Interviewer: The target is a Roadblock/LAMTOR2 domain-containing protein from Selaginella moellendorffii: MQYVSEETLKSISSHKGIVGTILTDSLGIPIKSSMDHATTTQYARYVALIVMKSKNLAADIEPTDTMMLVRVRTKLHELIVVPSEDYYIIIVQKVVVGDEHQHHQHHHQRQ

The starting nanobody, numbered sequentially, is: QVQLQESGGGLVQAGGSLRLSCAASGSIFSIDEQGWYRQAPGKQRELLASISDKGKTDYADSVKDRFTISRDNAKNTVYLQINSLKPEDTAVYYCNSVEKDSGSDYDYYWGQGTQVTVSS

Designer: All structures and binding effects here are computed predictions, presumably reasonable but not measured.

Interviewer: The first trial makes D101S and D105L in the binder's CDR3. D101 forms a salt bridge with target K32, and D105 rests against that lysine. What happens?

Designer: The design is predicted to bind more tightly and becomes the template. Binder S101 hydrogen-bonds to target E6, and its neighbor S102 to E6 and K10. The leucine lies against target E6, K10, K32 and S34, perhaps covering their carbon-rich portions, though either substitution could be responsible.

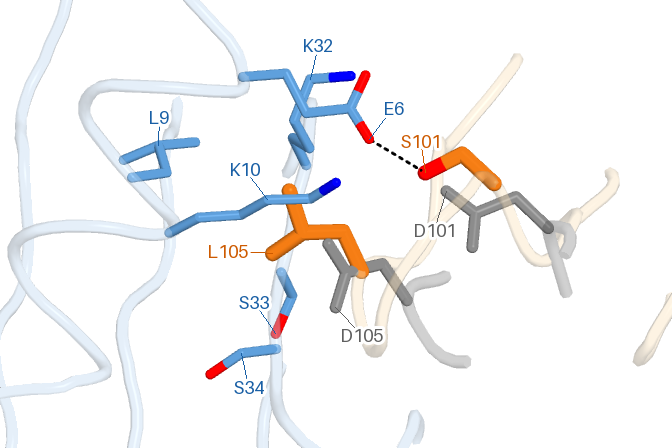
D101S and D105L near target E6, K10 and K32, with old side chains gray, new ones orange and target residues blue. Throughout, dashed lines are the polar contacts of just the one model drawn; the text follows the consensus of the predictions, so the two can differ.

Interviewer: What about D107L and Y108F, also in CDR3? D107 pairs with target K32, while Y108 touches target P30, I31 and T40 and hydrogen-bonds to H37.

Designer: Predicted binding is about the same, so the template stays. Leucine still touches target K32, and phenylalanine keeps the packing and a backbone bond to target I31. The salt bridge and hydroxyl seem dispensable, although new bonds from binder Y37 may compensate.

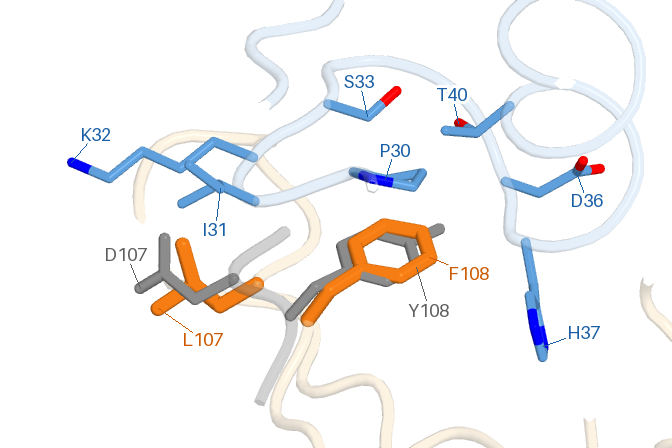
D107L and Y108F beside target P30, I31, K32 and H37.

Interviewer: And L105M with Y106K? The leucine covers the patch around target K10. Binder Y106 touches target M35 and H37 and pairs backbones with S33.

Designer: There is no real change in predicted binding, and neither is kept. Methionine lies along target K32 through S34, while lysine retains only the backbone bond. Losing the tyrosine ring appears tolerable in this combination.

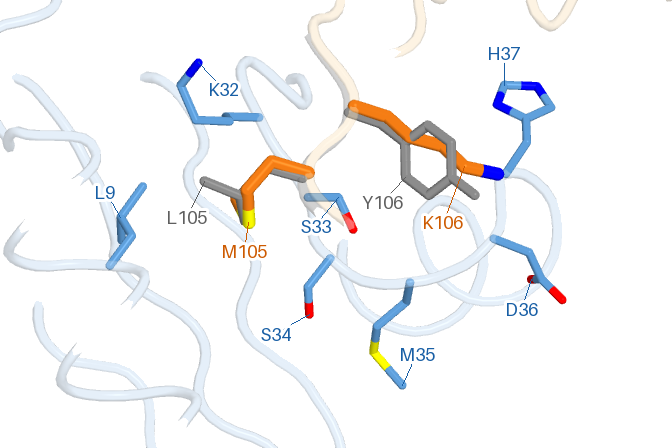
L105M and Y106K along target K32 through H37.

Interviewer: Suppose Y106E replaces that ring beside target M35, and G103R replaces a CDR3 glycine that grazes target K10?

Designer: That version is predicted to bind more weakly. Arginine finds no stable partner, and glutamate keeps just the backbone bond. Since lysine loses the same packing, the cost may come from negative charge near target D36 or from losing glycine's flexibility.

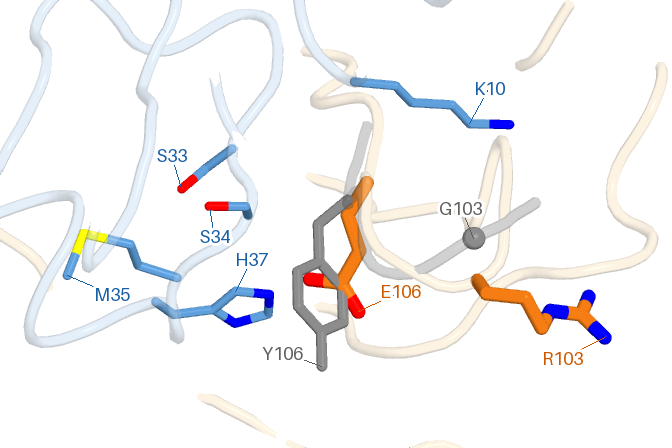
G103R and Y106E with target K10, S33 and M35.

Interviewer: How do Y106H and Y108M fare, replacing the tyrosines on target M35 and P30, respectively?

Designer: Much weaker binding is predicted. Both backbone bonds survive, and methionine still touches target P30, I31 and T40. However, histidine loses target M35, and neither residue contacts H37. The tyrosines may fit better, but the contacts hardly explain so large a drop.

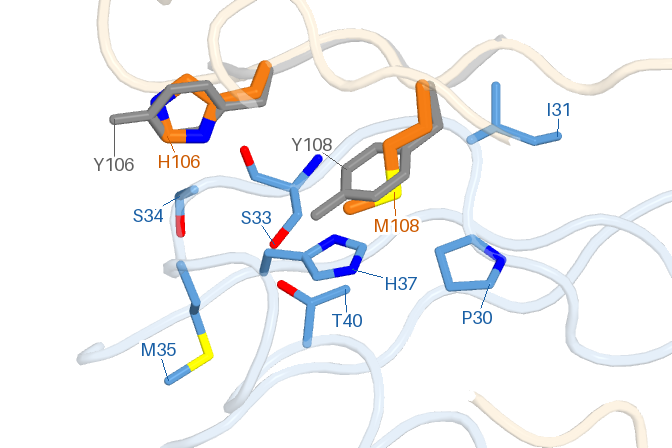
Y106H and Y108M near target P30, M35 and H37.

Interviewer: What if the same tyrosines, which both contact target H37, undergo Y106I and Y108Q?

Designer: This pair is predicted to bind far more weakly. No reliable bound arrangement emerges, so contacts cannot tell us why.

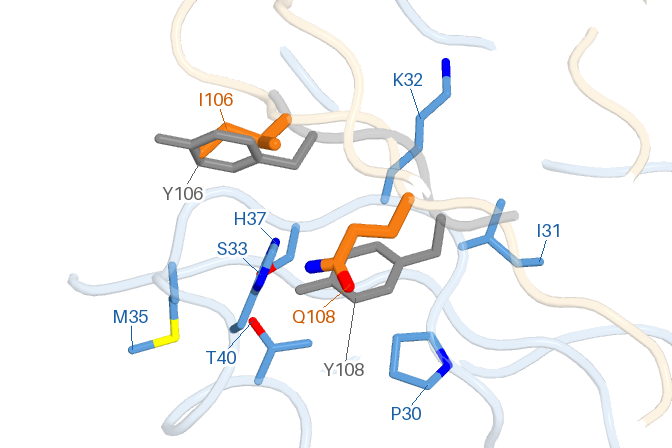
Y106I and Y108Q with target I31, S33 and H37.

Interviewer: Consider D32S in CDR1 with L105R. Binder D32 hydrogen-bonds to target H37, and the leucine touches target E6, K10, K32 and S34.

Designer: Predicted binding falls sharply. Serine has no lasting contact, and arginine trades the leucine's packing for a salt bridge with target E6. Binder S102 also loses its hydrogen bonds to the target. A positive charge may sit poorly between two lysines.

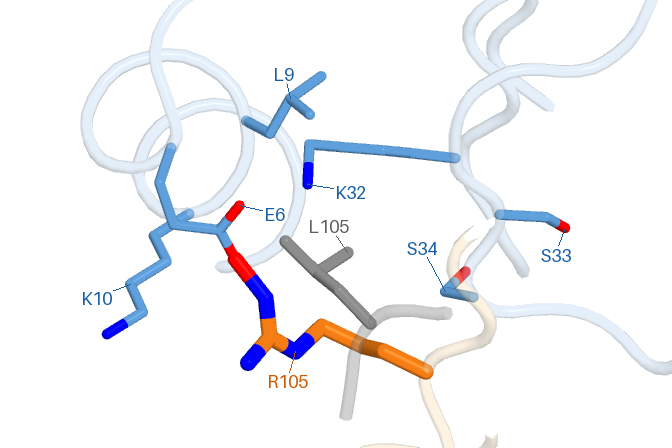
L105R among target E6, K10 and K32.

Interviewer: And Y106N with D107S, changing the ring on target M35 and the salt bridge to target K32?

Designer: The design is expected to bind more weakly. Asparagine holds only the backbone bond, and serine hydrogen-bonds to target K32. Reduced packing, the missing charge pair and lost bonds from binder S102 may add up.

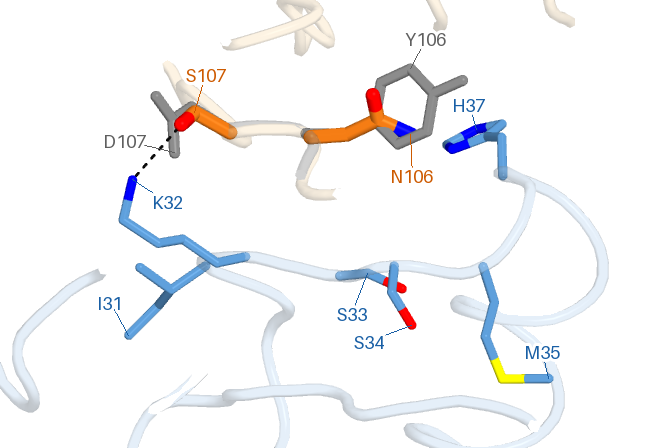
Y106N and D107S beside target K32, S33 and M35.

Interviewer: What comes of E33T in CDR1 with Y108W? Both old residues contact target H37, and the tyrosine also lies on P30, I31 and T40.

Designer: Together they are predicted to bind more tightly, giving a new template. Threonine still touches target H37, and tryptophan packs against all four residues. In the binder's framework, Y37 gains hydrogen bonds to target H37 and T41, and binder L47 reaches the histidine. The larger ring plausibly seats this region better, though its effect is not isolated.

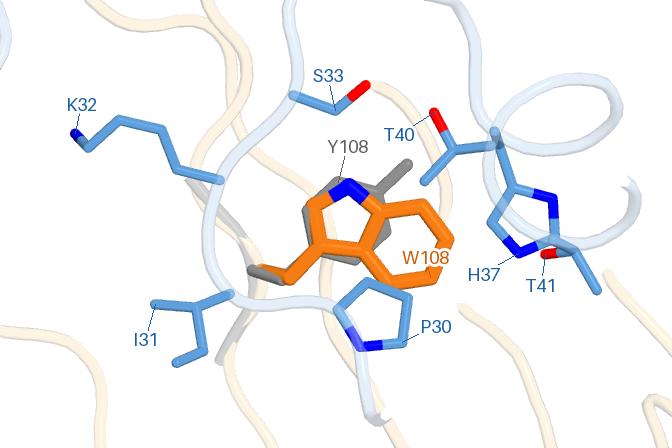
Y108W near target P30, I31, H37 and T40.

Interviewer: On that template, what do S101N and L105W do? The serine bonds to target E6, and the leucine sits among target E6, K10, K32 and S34.

Designer: Tighter binding is predicted, and both carry forward. Tryptophan spans target L9, K10 and S13 on a helix, T21 on a strand, and K32 through S34. Asparagine only brushes target E6 and K32, and binder S102 loses its bond to E6, so the broad ring is the likelier contributor.

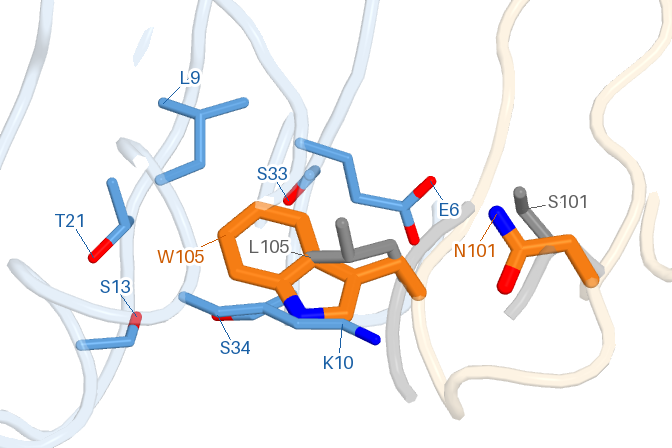
S101N and L105W with target E6, L9, S13 and T21.

Interviewer: How about W105T and D107Q, replacing that ring between helix and strand and the charged partner of target K32?

Designer: They are predicted to bind more weakly than the template. Threonine scarcely reaches the target, while glutamine bonds to the backbone of target I31. The vacated surface probably matters, and the lost salt bridge may contribute.

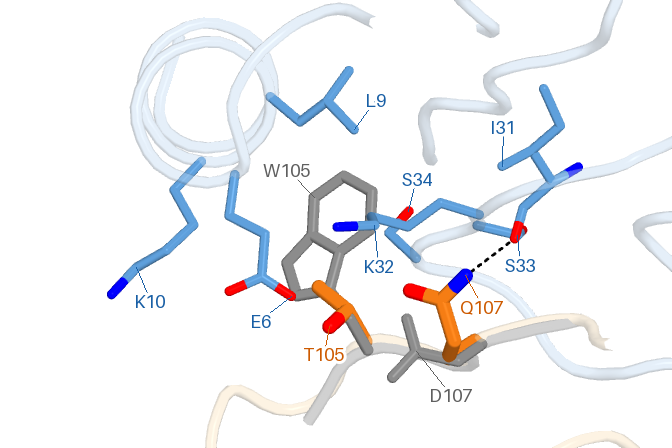
W105T and D107Q near target L9, I31 and K32.

Interviewer: Take Y106T with W108Y. Binder Y106 now lies along target S33 through D36, and W108 covers target P30, I31, H37 and T40.

Designer: The prediction is for far weaker binding. Threonine bonds to the backbones of target S33 and M35 but loses the packing. Tyrosine keeps the tryptophan's partners, yet binder L47 loses target H37 and T41. Shrinking both side chains may loosen the fit.

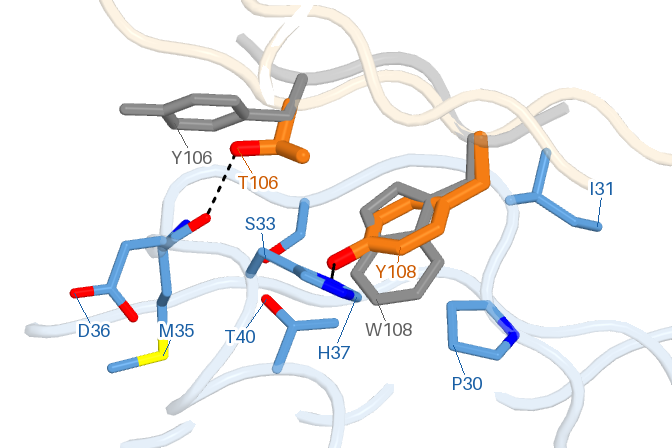
Y106T and W108Y beside target I31, M35 and H37.

Interviewer: What about S50A, at a CDR2 serine that skims target H37, with Y106I at the ring along target S33 through D36?

Designer: This design is predicted to bind much more weakly. Alanine remains peripheral, isoleucine keeps only the backbone bond, and binder W105 loses target K10 and S13. A side chain branched close to the backbone may disturb its neighbor's seating.

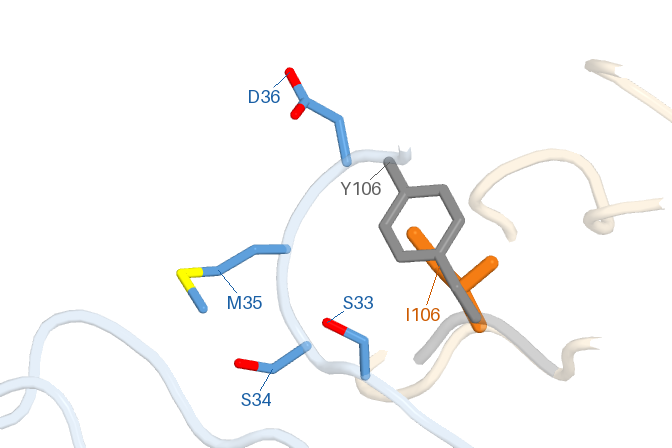
Y106I along target S33 through D36.

Interviewer: And Y106V at that same ring, with D32R, where the binder's aspartate now only grazes target H37?

Designer: Modelled binding is again far weaker. Arginine makes no steady contact, valine holds only target S33, and binder W105 again loses target K10 and S13. That repetition points toward position 106 without proving it.

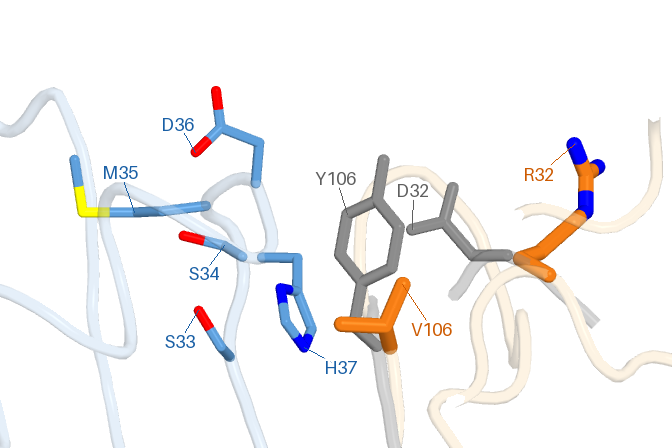
D32R and Y106V with target S33, M35 and H37.

Interviewer: Suppose D32Y changes that aspartate beside target H37, while W108N replaces the ring spanning target P30, I31, H37 and T40?

Designer: It is expected to bind far more weakly. Tyrosine finds no consistent partner. Asparagine keeps target P30 and I31 but loses H37 and T40, and nearby framework contacts thin out. It is probably too small and polar for this surface.

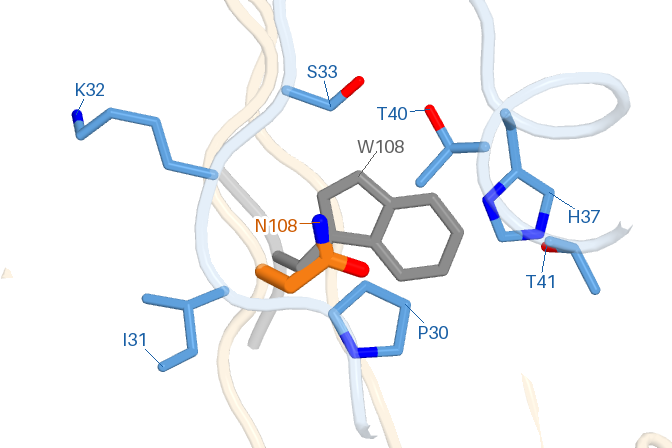
W108N near target P30, I31, H37 and T40.

Interviewer: What happens with W105Y and W108R, at the tryptophans against target L9 and T40, respectively?

Designer: Predicted binding drops steeply, so the template stands. Tyrosine keeps much of the packing and hydrogen-bonds to target L9, S13 and T21. Arginine bonds to target P30 and H37 but loses T40, and binder Y37 loses its bonds to target H37 and T41. New polar bonds apparently cannot replace the tryptophans' fit.

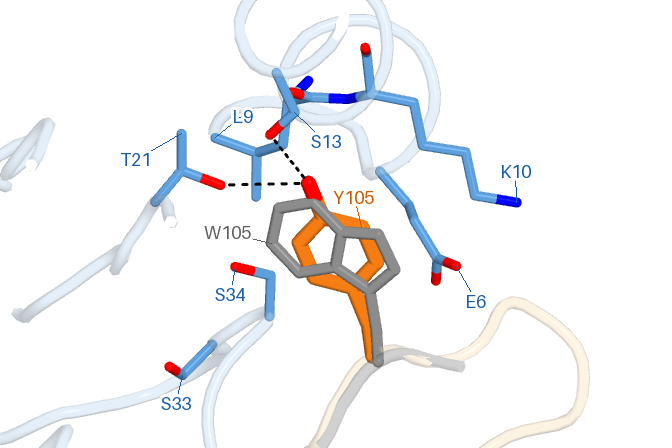
W105Y among target L9, S13 and T21.

Interviewer: Which design is best overall?

Designer: The one carrying E33T, D101N, D105W and Y108W relative to the start. It has a confidently modelled interface and is predicted to bind far more tightly than the original: QVQLQESGGGLVQAGGSLRLSCAASGSIFSIDTQGWYRQAPGKQRELLASISDKGKTDYADSVKDRFTISRDNAKNTVYLQINSLKPEDTAVYYCNSVEKNSGSWYDWYWGQGTQVTVSS

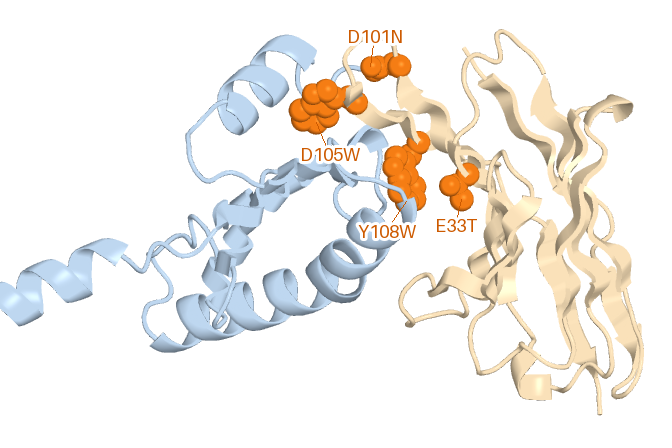
The final complex, with the target pale blue, the binder pale orange and side chains that differ from the start as orange spheres.

Interviewer: What does this target want from a binder?

Designer: The predictions favor an aromatic CDR3 whose positions 106 and 108 pair backbones with target S33 and I31. They prefer tryptophan at 105, between the target's helix and strands, and at 108, across target P30, I31, H37 and T40. Tyrosine is the safest choice at 106, although lysine is tolerated in one pairing. Aspartate at 107 complements target K32 but seems less essential. Around this core, binder T33, Y37 and L47 meet target H37, while binder R45 and W110 cover target I29.

The predictions disfavor threonine or arginine at 105, beta-branched residues at 106 and nonaromatic residues at 108. Because every trial pairs two substitutions, each of these preferences remains an inference.